# Shaping a nanobody against a Geodermatophilus STAS domain protein

The target is a STAS domain-containing protein from Geodermatophilus. Its site combines a helical face, carrying both hydrophobic and charged side chains, with a neighbouring strand and part of the N-terminal region.

Target sequence: MSQGTADTTTSGDPWTGADTRPQAPSFTATLDQVHGVVRTRGHLDALAADLLSGSIVALQRQGHRELTVQLRPLATIDADARRLLTDLAGRLAVDGVRLTFE

The binder is a 126-residue nanobody, numbered sequentially rather than by an antibody scheme.

Starting sequence: EVQLVESGGGLVQPGGSLRLSCAASGFDFELYPMYWVRQAPGKGLEWVATIMAFTNKQYYVDSVKGRFTISRDNAKKSLYLQMNSLRAEDTAVYYCARPSLNFDVDPGGGGYFDYRGQGTLVTVSS

Modelled complex:
């Protein structure tokens, strides 16, 4: 039985319970809004890549023309996630925004 | 300024249907995967469904698969949950929720939502 807990406060309640989505290692992203950098840790599955795409576009909308995603230490990436981010990089390049993965 | 307002709940008999809506404002709705979560009386929040922002892929907890459909309309900044074949165990307050795009995101179904609405009550009873 799936049981999840979510909270709109900054003091998070743990999300608990079984979930039928593929369970991947935790993914975290830290935004450096001053430098246009996103530092990541963990496994990039399709949901993580969708969230990361939102963060990237949000930085672009703040006016950043050069954006960097740092994938170290050793992040693993599902094929679907890689395609999503590659497609995003192409769309940003058409708009004159350079997205780099390190 | 971020607001999420759920509607569409009510009293329905087992086997019935309801369609929930969530009106979003104050943020770039189209950038976020969106979630429906629910809270049965005396229980914690349970994840129900997710719709991704860029791929529109949909994910469901096993207990609702085949009965519930999550959808979104980015032009209207709205999230929906079509609930069919309702059962007593579906009785809960239903919330739409937005995940944080900042620090400590857990995309695997756990993690913190930075906003949710006030909820809409669904009661499935004879």
């Amino acid at each position: 039985m799936s049981q999840g807990t979510a909270d709109t406060t900054t003091s998070g309640d743990p999300w608990t319970g079984a979930d039928t989505r593929p369970q991947a290692p935790s993914f975290t992203a830290t935004l450096d809004q001053v430098h246009g950098v996103v530092r990541t840790r963990g496994h990039l599955d399709a949901l993580a890549a969708d969230l990361l795409s939102g963060s990237i576009v949000a930085l672009q909308r703040q006016g950043h023309r050069e954006l960097t995603v740092q994938l170290r230490p050793l992040a693993t990436i599902d094929a679907d996630a890689r395609r999503l981010l590659t497609d995003l990089a192409g769309r940003l390049a058409v708009d004159g925004v350079r997205l780099t993965f390190e | 300024e971020v607001q999420l307002v759920e509607s569409g709940g009510g009293l329905v008999q087992p086997g019935g249907s309801l369609r929930l809506s969530c009106a979003a404002s104050g943020f770039d709705f189209e950038l976020y995967p969106m979630y429906w979560v629910r809270q049965a009386p005396g229980k914690g929040l349970e994840w129900v469904a997710t719709i991704m922002a860029f791929t529109n892929k949909q994910y469901y907890v096993d207990s609702v698969k085949g009965r519930f459909t999550i959808s979104r309309d980015n032009a209207k900044k709205s999230l929906y949950l079509q609930m069919n074949s309702l059962r007593a165990e579906d009785t809960a307050v239903y919330y739409c929720a937005r995940p944080s795009l900042n620090f400590d995101v857990d995309p695997g179904g756990g993690g913190y939502f930075d906003y949710r609405g006030q909820g809409t009550l669904v009661t499935v009873s004879s």

All structures and binding effects here are inferred by computation, not observed in experiments. Each variant is compared with the parent sequence, the best design up to that point.

## Pro107Met + Gly108Gln

Q: In the binder's CDR3, Pro107 has no lasting contact and Gly108 only grazes target Asp19. Is predicted binding weaker or stronger with Pro107Met + Gly108Gln?

A: Neither, so the parent sequence stays. The pose shifts, but neither new side chain settles against the target, which may explain the indifference.

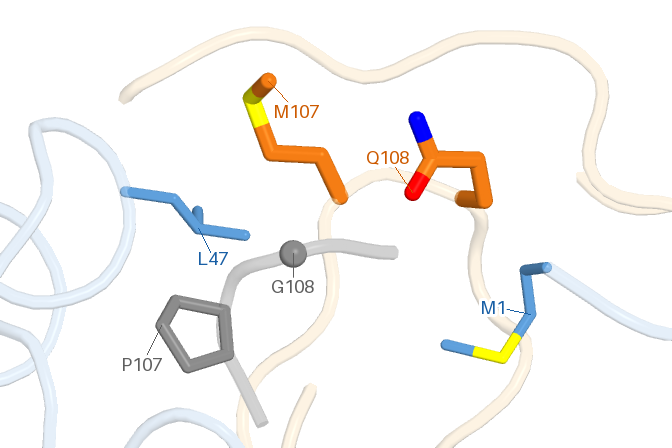
Pro107Met + Gly108Gln, with old side chains in gray, new ones in orange, and target Met1 and Leu47 in blue. Dashes in these pictures mark polar contacts in a single prediction; only those that persist from model to model count as bonds in the text.

## Met52Asn + Leu101Arg

Q: Binder Met52 in CDR2 rests against target Leu47 and Asp50. Leu101 in CDR3 covers target Gly54 and makes a backbone hydrogen bond to Ser55. Would Met52Asn + Leu101Arg likely compromise the binder's hold?

A: Yes, severely, according to the prediction. The binder adopts a different pose, with Asn52 hydrogen-bonding to target Asp50 and touching Leu51, and the Arg101 backbone bonding to target Thr30. Polar replacements probably suit this helical face poorly, though their effects cannot be separated.

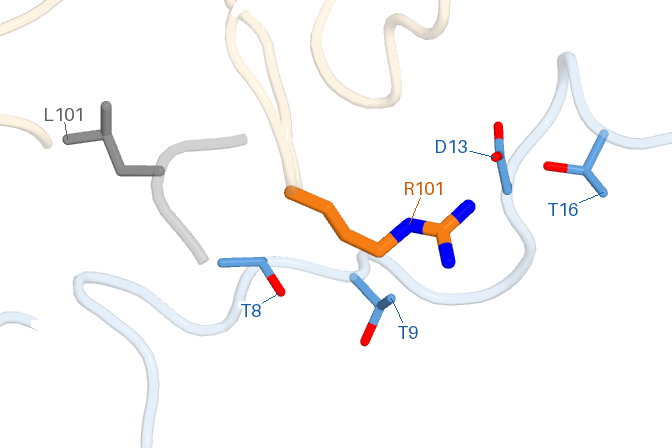
Leu101Arg, with the old binder overlaid on the new pose near target Thr8, Thr9, Asp13 and Thr16.

## Asp28Tyr + Asp114His

Q: Binder Asp28 in CDR1 forms a salt bridge with target Arg61, while Asp114 in CDR3 brushes target Thr8. Is the nanobody a worse binder after Asp28Tyr + Asp114His?

A: Yes, it is predicted to bind worse. Tyr28 still leans on target Arg61 but cannot pair with its charge, and His114 finds no steady partner. The missing salt bridge is a plausible cause.

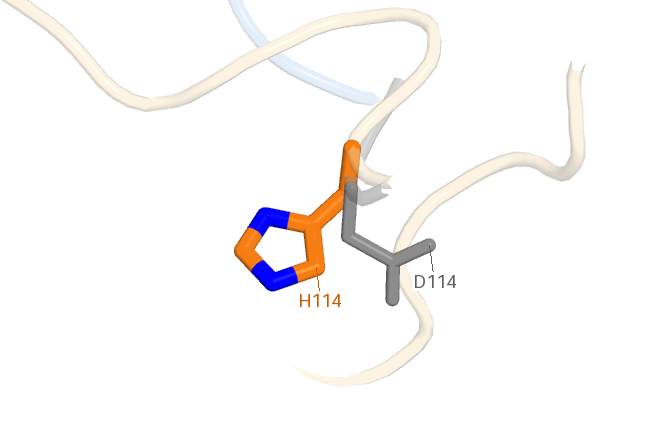
Asp114His, with no target residue near enough to be drawn.

## Met52Arg + Thr55Lys

Q: In the binder's CDR2, Met52 touches target Leu47 and Asp50, and the Thr55 backbone bonds to that aspartate. Which word describes the expected binding consequence of Met52Arg + Thr55Lys?

A: Decline, and a steep one. Arg52 bonds to the backbone of target Ala46 and touches Asp50, which Lys55 hardly reaches. Binder Lys57 loses its salt bridge to target Asp80, and binder Leu101 loses its helix contacts. The long cationic side chains may displace CDR2 despite the acid nearby.

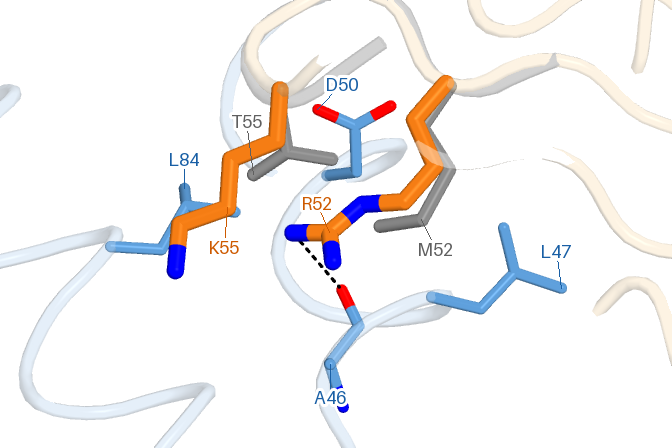
Met52Arg + Thr55Lys beside target Ala46, Leu47, Asp50 and Leu84.

## Tyr59Glu + Asp114Leu

Q: Binder Tyr59 in CDR2 has no stable contact, and Asp114 skims target Thr8. How does Tyr59Glu + Asp114Leu rate as a change to binding?

A: Neutral, most likely, so the parent sequence stays. In the model, Leu114 meets target Trp15 and binder Tyr112 reaches target Leu51, but binder Thr55 and Leu101 lose their hydrogen bonds to the helix. Gains and losses may cancel.

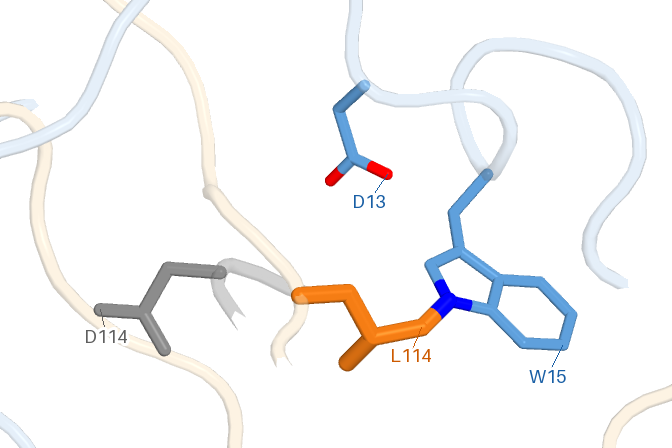
Asp114Leu beside target Asp13 and Trp15.

## Leu31Val + Phe103Met

Q: Binder Leu31 in CDR1 nestles against target Val57, Ala58 and Arg61, while Phe103 in CDR3 grazes target Ala29 and Thr30. If Leu31Val + Phe103Met were the only difference, would binding remain the same?

A: No, it is expected to decrease. Val31 reaches only target Val57, and Met103 lies against target Leu51. Valine may be too short to cover the patch, although losing the aromatic ring could also matter.

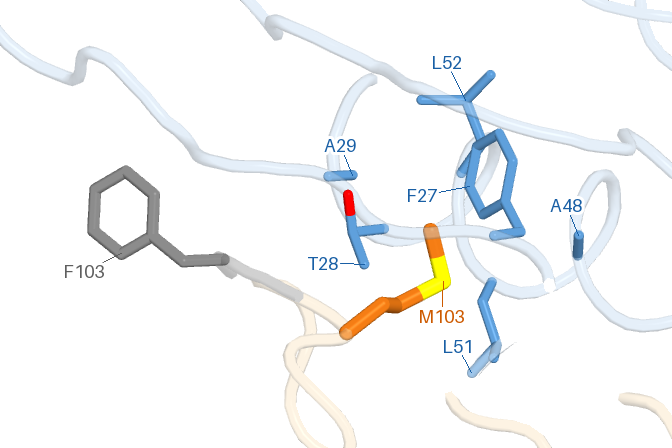
Phe103Met among target Phe27, Ala29, Leu51 and Leu52.

## Gly111Pro

Q: Binder Gly111 in CDR3 lightly touches target Trp15. Is predicted binding weaker or stronger with Gly111Pro?

A: Stronger, and this variant becomes the parent sequence. The pose shifts and Pro111 merely brushes target Thr8, so its own contacts do not explain the gain. Proline restricts the backbone and may favor a useful loop shape.

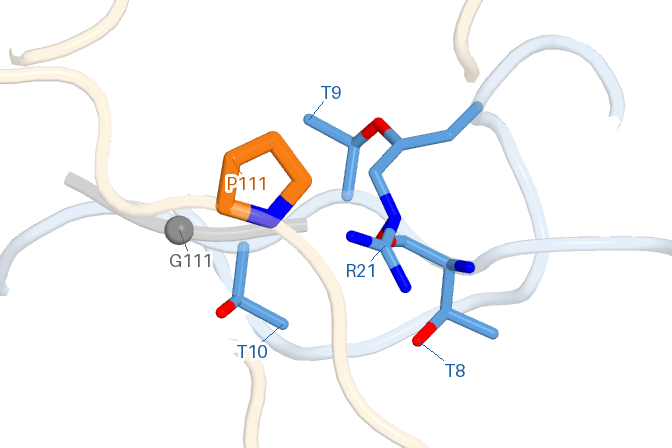
Gly111Pro near target Thr8, Thr9, Thr10 and Arg21.

## Gly109Pro + Pro111Gly

Q: Binder Gly109 and Pro111 both skim target Thr8. Would Gly109Pro + Pro111Gly, which moves the proline along CDR3, likely loosen the hold?

A: Yes, a looser hold is predicted. Pro109 grazes target Trp15 and Gly17, and Gly111 has no lasting contact. Undoing the previous gain may be enough to explain this, and a proline at 109 apparently cannot compensate.

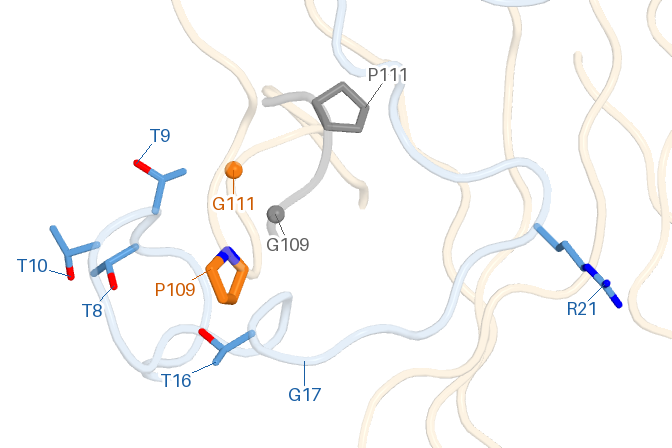
Gly109Pro + Pro111Gly near target Thr8, Thr16, Gly17 and Arg21.

## Asp28Glu + Phe54Lys

Q: Binder Asp28 pairs with target Arg61. Phe54 in CDR2 lies across target Asp50, Ser53, Gly54 and Val57, its backbone bonding to Asp50. Is the binder worse after Asp28Glu + Phe54Lys?

A: Yes, its computed binding is far worse. No reliable pose emerges, so the new contacts are unknown. Glutamate preserves the charge, which makes trading a flat ring for lysine the likelier cause, though this is not isolated.

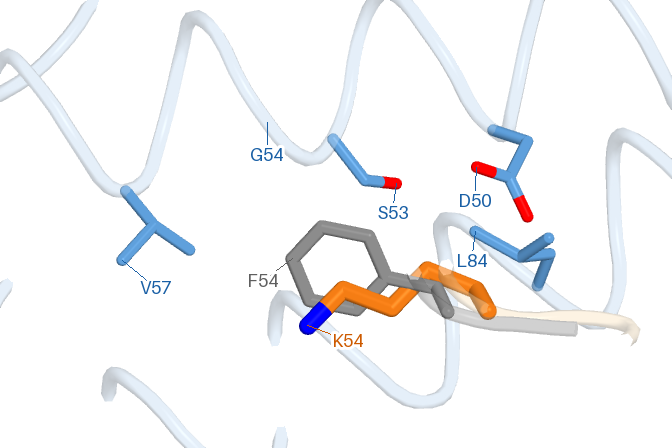
Phe54Lys with target Asp50, Ser53, Gly54, Val57 and Leu84.

## Asn102Gly + Gly108Thr

Q: In the binder's CDR3, Asn102 hydrogen-bonds to the backbone of target Leu31, while Gly108 has no steady partner. Which word sums up the predicted effect of Asn102Gly + Gly108Thr on binding?

A: Decline. Gly102 only brushes target Ala29, and Thr108 remains unengaged. Binder Phe103 leaves target Phe27 and Ala29, and binder Leu101 loses its bond to target Ser55. A flexible glycine may unsettle this whole stretch.

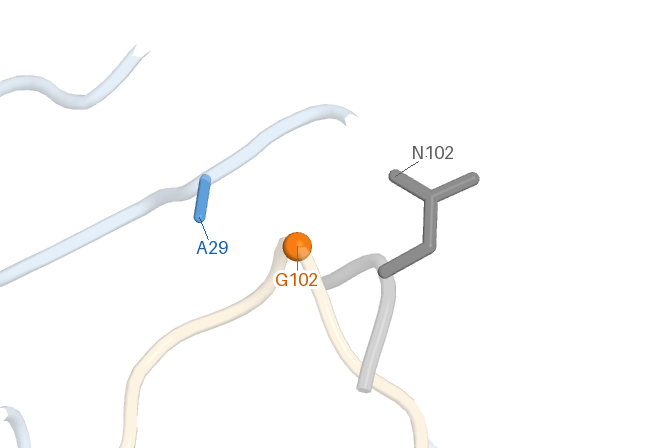
Asn102Gly beside target Ala29.

## Leu31Gln + Tyr59Phe

Q: Binder Leu31 covers target Val57, Ala58 and Arg61, whereas binder Tyr59 makes no regular contact. How does Leu31Gln + Tyr59Phe rate as a change to binding?

A: Very harmful, the prediction suggests. The binder cannot be placed with confidence, so contacts offer no explanation. A polar amide on a largely hydrophobic patch seems more costly than losing an unengaged hydroxyl.

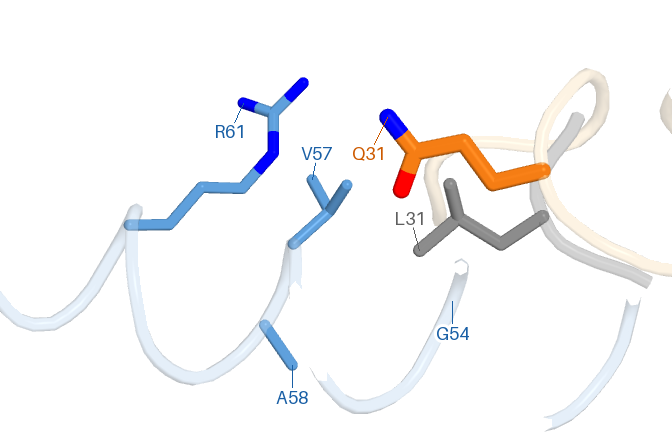
Leu31Gln with target Gly54, Val57, Ala58 and Arg61.

## Phe54Ile + Leu101Trp

Q: Binder Phe54 spans target Asp50, Ser53, Gly54 and Val57, and binder Leu101 sits on target Gly54 and Ser55. With Phe54Ile + Leu101Trp as the only difference, would binding stay the same?

A: No, it is predicted to fall sharply. Ile54 keeps target Asp50 and Ser53 but loses Gly54 and Val57. Trp101 touches target Phe27, Ala29, Leu51, Leu52 and Ser55, yet gives up the backbone bond to Ser55. Its broader reach apparently cannot offset a poorer fit around target Gly54.

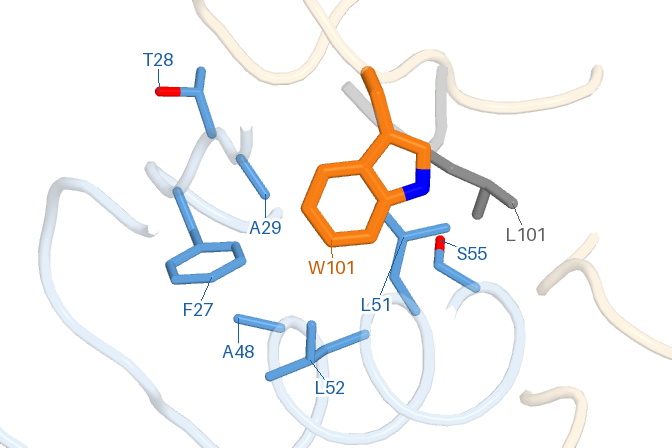
Leu101Trp among target Phe27, Ala29, Leu51, Leu52 and Ser55.

## Val105Ile + Gly110Arg

Q: In the binder's CDR3, Val105 just reaches target Ser26 and Phe27, and Gly110 grazes target Thr8. Is modelled binding weaker or stronger with Val105Ile + Gly110Arg?

A: Stronger, and both mutations join the parent sequence. Ile105 forms backbone-to-backbone hydrogen bonds with target Ser26 and Phe27 while touching Leu47, Ala48 and Leu51. Arg110 lies against target Trp15. Binder Asp104 now meets target Pro25, and binder Asp106 bonds to target Ser26. The pair probably helps CDR3 bridge strand and helix, though neither mutation is tested alone.

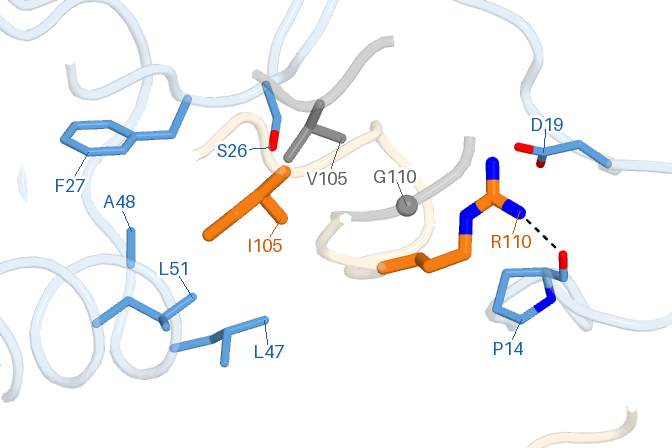
Val105Ile + Gly110Arg with target Pro14, Ser26, Phe27, Leu47, Ala48 and Leu51.

## Leu31Trp

Q: Binder Leu31 still fits against target Val57, Ala58 and Arg61. Would Leu31Trp likely compromise the hold?

A: Yes, a much weaker hold is expected. Trp31 retains only target Val57, and binder Glu30 loses its salt bridge to target Arg61. Since the valine and glutamine variants also fare poorly, this spot seems to need leucine's shape as well as its hydrophobicity.

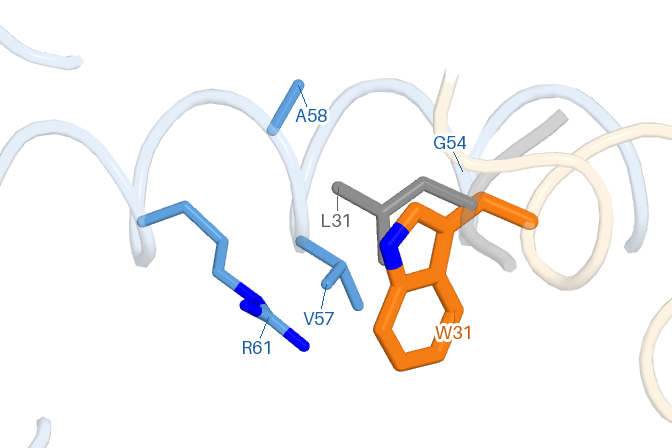
Leu31Trp beside target Gly54, Val57, Ala58 and Arg61.

## Ile105Leu + Gly109Pro

Q: Binder Ile105 pairs with the target strand and touches target Leu47, Ala48 and Leu51, while binder Gly109 brushes that same Leu47. Is the binder worse after Ile105Leu + Gly109Pro?

A: Yes, predicted binding is worse, even though binder Lys57 gains a salt bridge to target Asp80. Leu105 keeps the backbone bonds but trades packing against target Leu47 for Phe27, and Pro109 has no stable contact. Altered branching or a stiffened loop could be responsible.

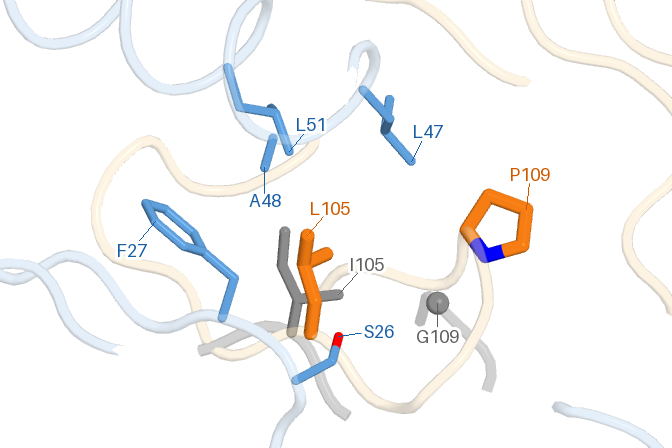
Ile105Leu + Gly109Pro near target Ser26, Phe27, Leu47, Ala48 and Leu51.

## Asp104Glu + Phe113Leu

Q: In the binder's CDR3, Asp104 rests on target Pro25 and Thr28, and Phe113 on target Trp15. Which word describes the computed binding consequence of Asp104Glu + Phe113Leu?

A: Improvement, and both mutations are kept. Glu104 and Leu113 retain the same partners, while binder Ile105 adds packing against target Phe27. A subtly better fit is plausible, but the contacts do not reveal which mutation matters.

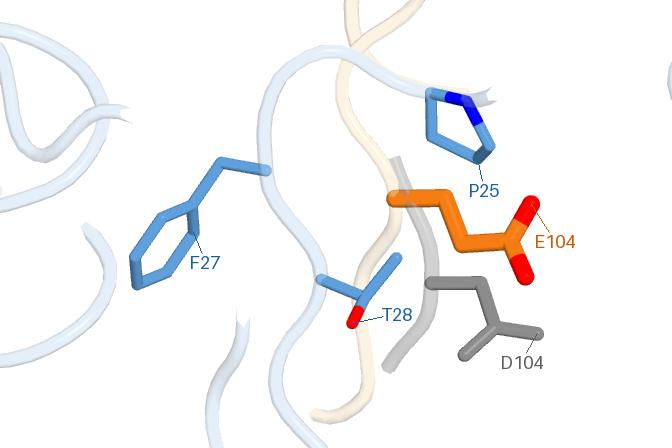
Asp104Glu beside target Pro25, Phe27 and Thr28.

## Asp104Glu + Val105Ile + Gly110Arg + Gly111Pro + Phe113Leu

The best design overall carries these five mutations, all in CDR3. It is predicted to bind far better than the start, with a confidently modelled interface.

Final sequence: EVQLVESGGGLVQPGGSLRLSCAASGFDFELYPMYWVRQAPGKGLEWVATIMAFTNKQYYVDSVKGRFTISRDNAKKSLYLQMNSLRAEDTAVYYCARPSLNFEIDPGGRPYLDYRGQGTLVTVSS

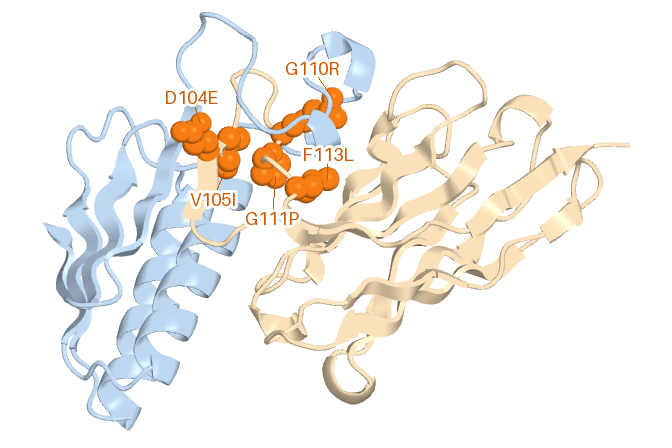
The whole final complex, with the target pale blue, the binder pale orange and the mutated side chains as orange spheres.

## What this target wants from a binder

Along the helix, the predictions favor keeping the starting chemistry. Acidic binder residues at 28 and 30 pair with target Arg61, beside a leucine at binder position 31. Binder Met52, Phe54 and Leu101 supply hydrophobic cover, while the CDR2 backbone bonds to target Asp50.

At the strand, they favor binder Asn102 for hydrogen bonding, Glu104 against target Pro25 and Thr28, and hydrophobic Phe103 and Ile105, which pair with the strand backbone and reach across to target Leu51. Binder Pro111 also ends up against that leucine, while binder Leu113 joins framework Val37 and Leu45 around target Trp15.

The predictions disfavor smaller, bulkier or polar replacements for binder Leu31, and variants with positive charges at 52, 54, 55 or 101, glycine at 102 or proline at 109. Most of these warnings come from paired mutations, so they remain tentative for any single position.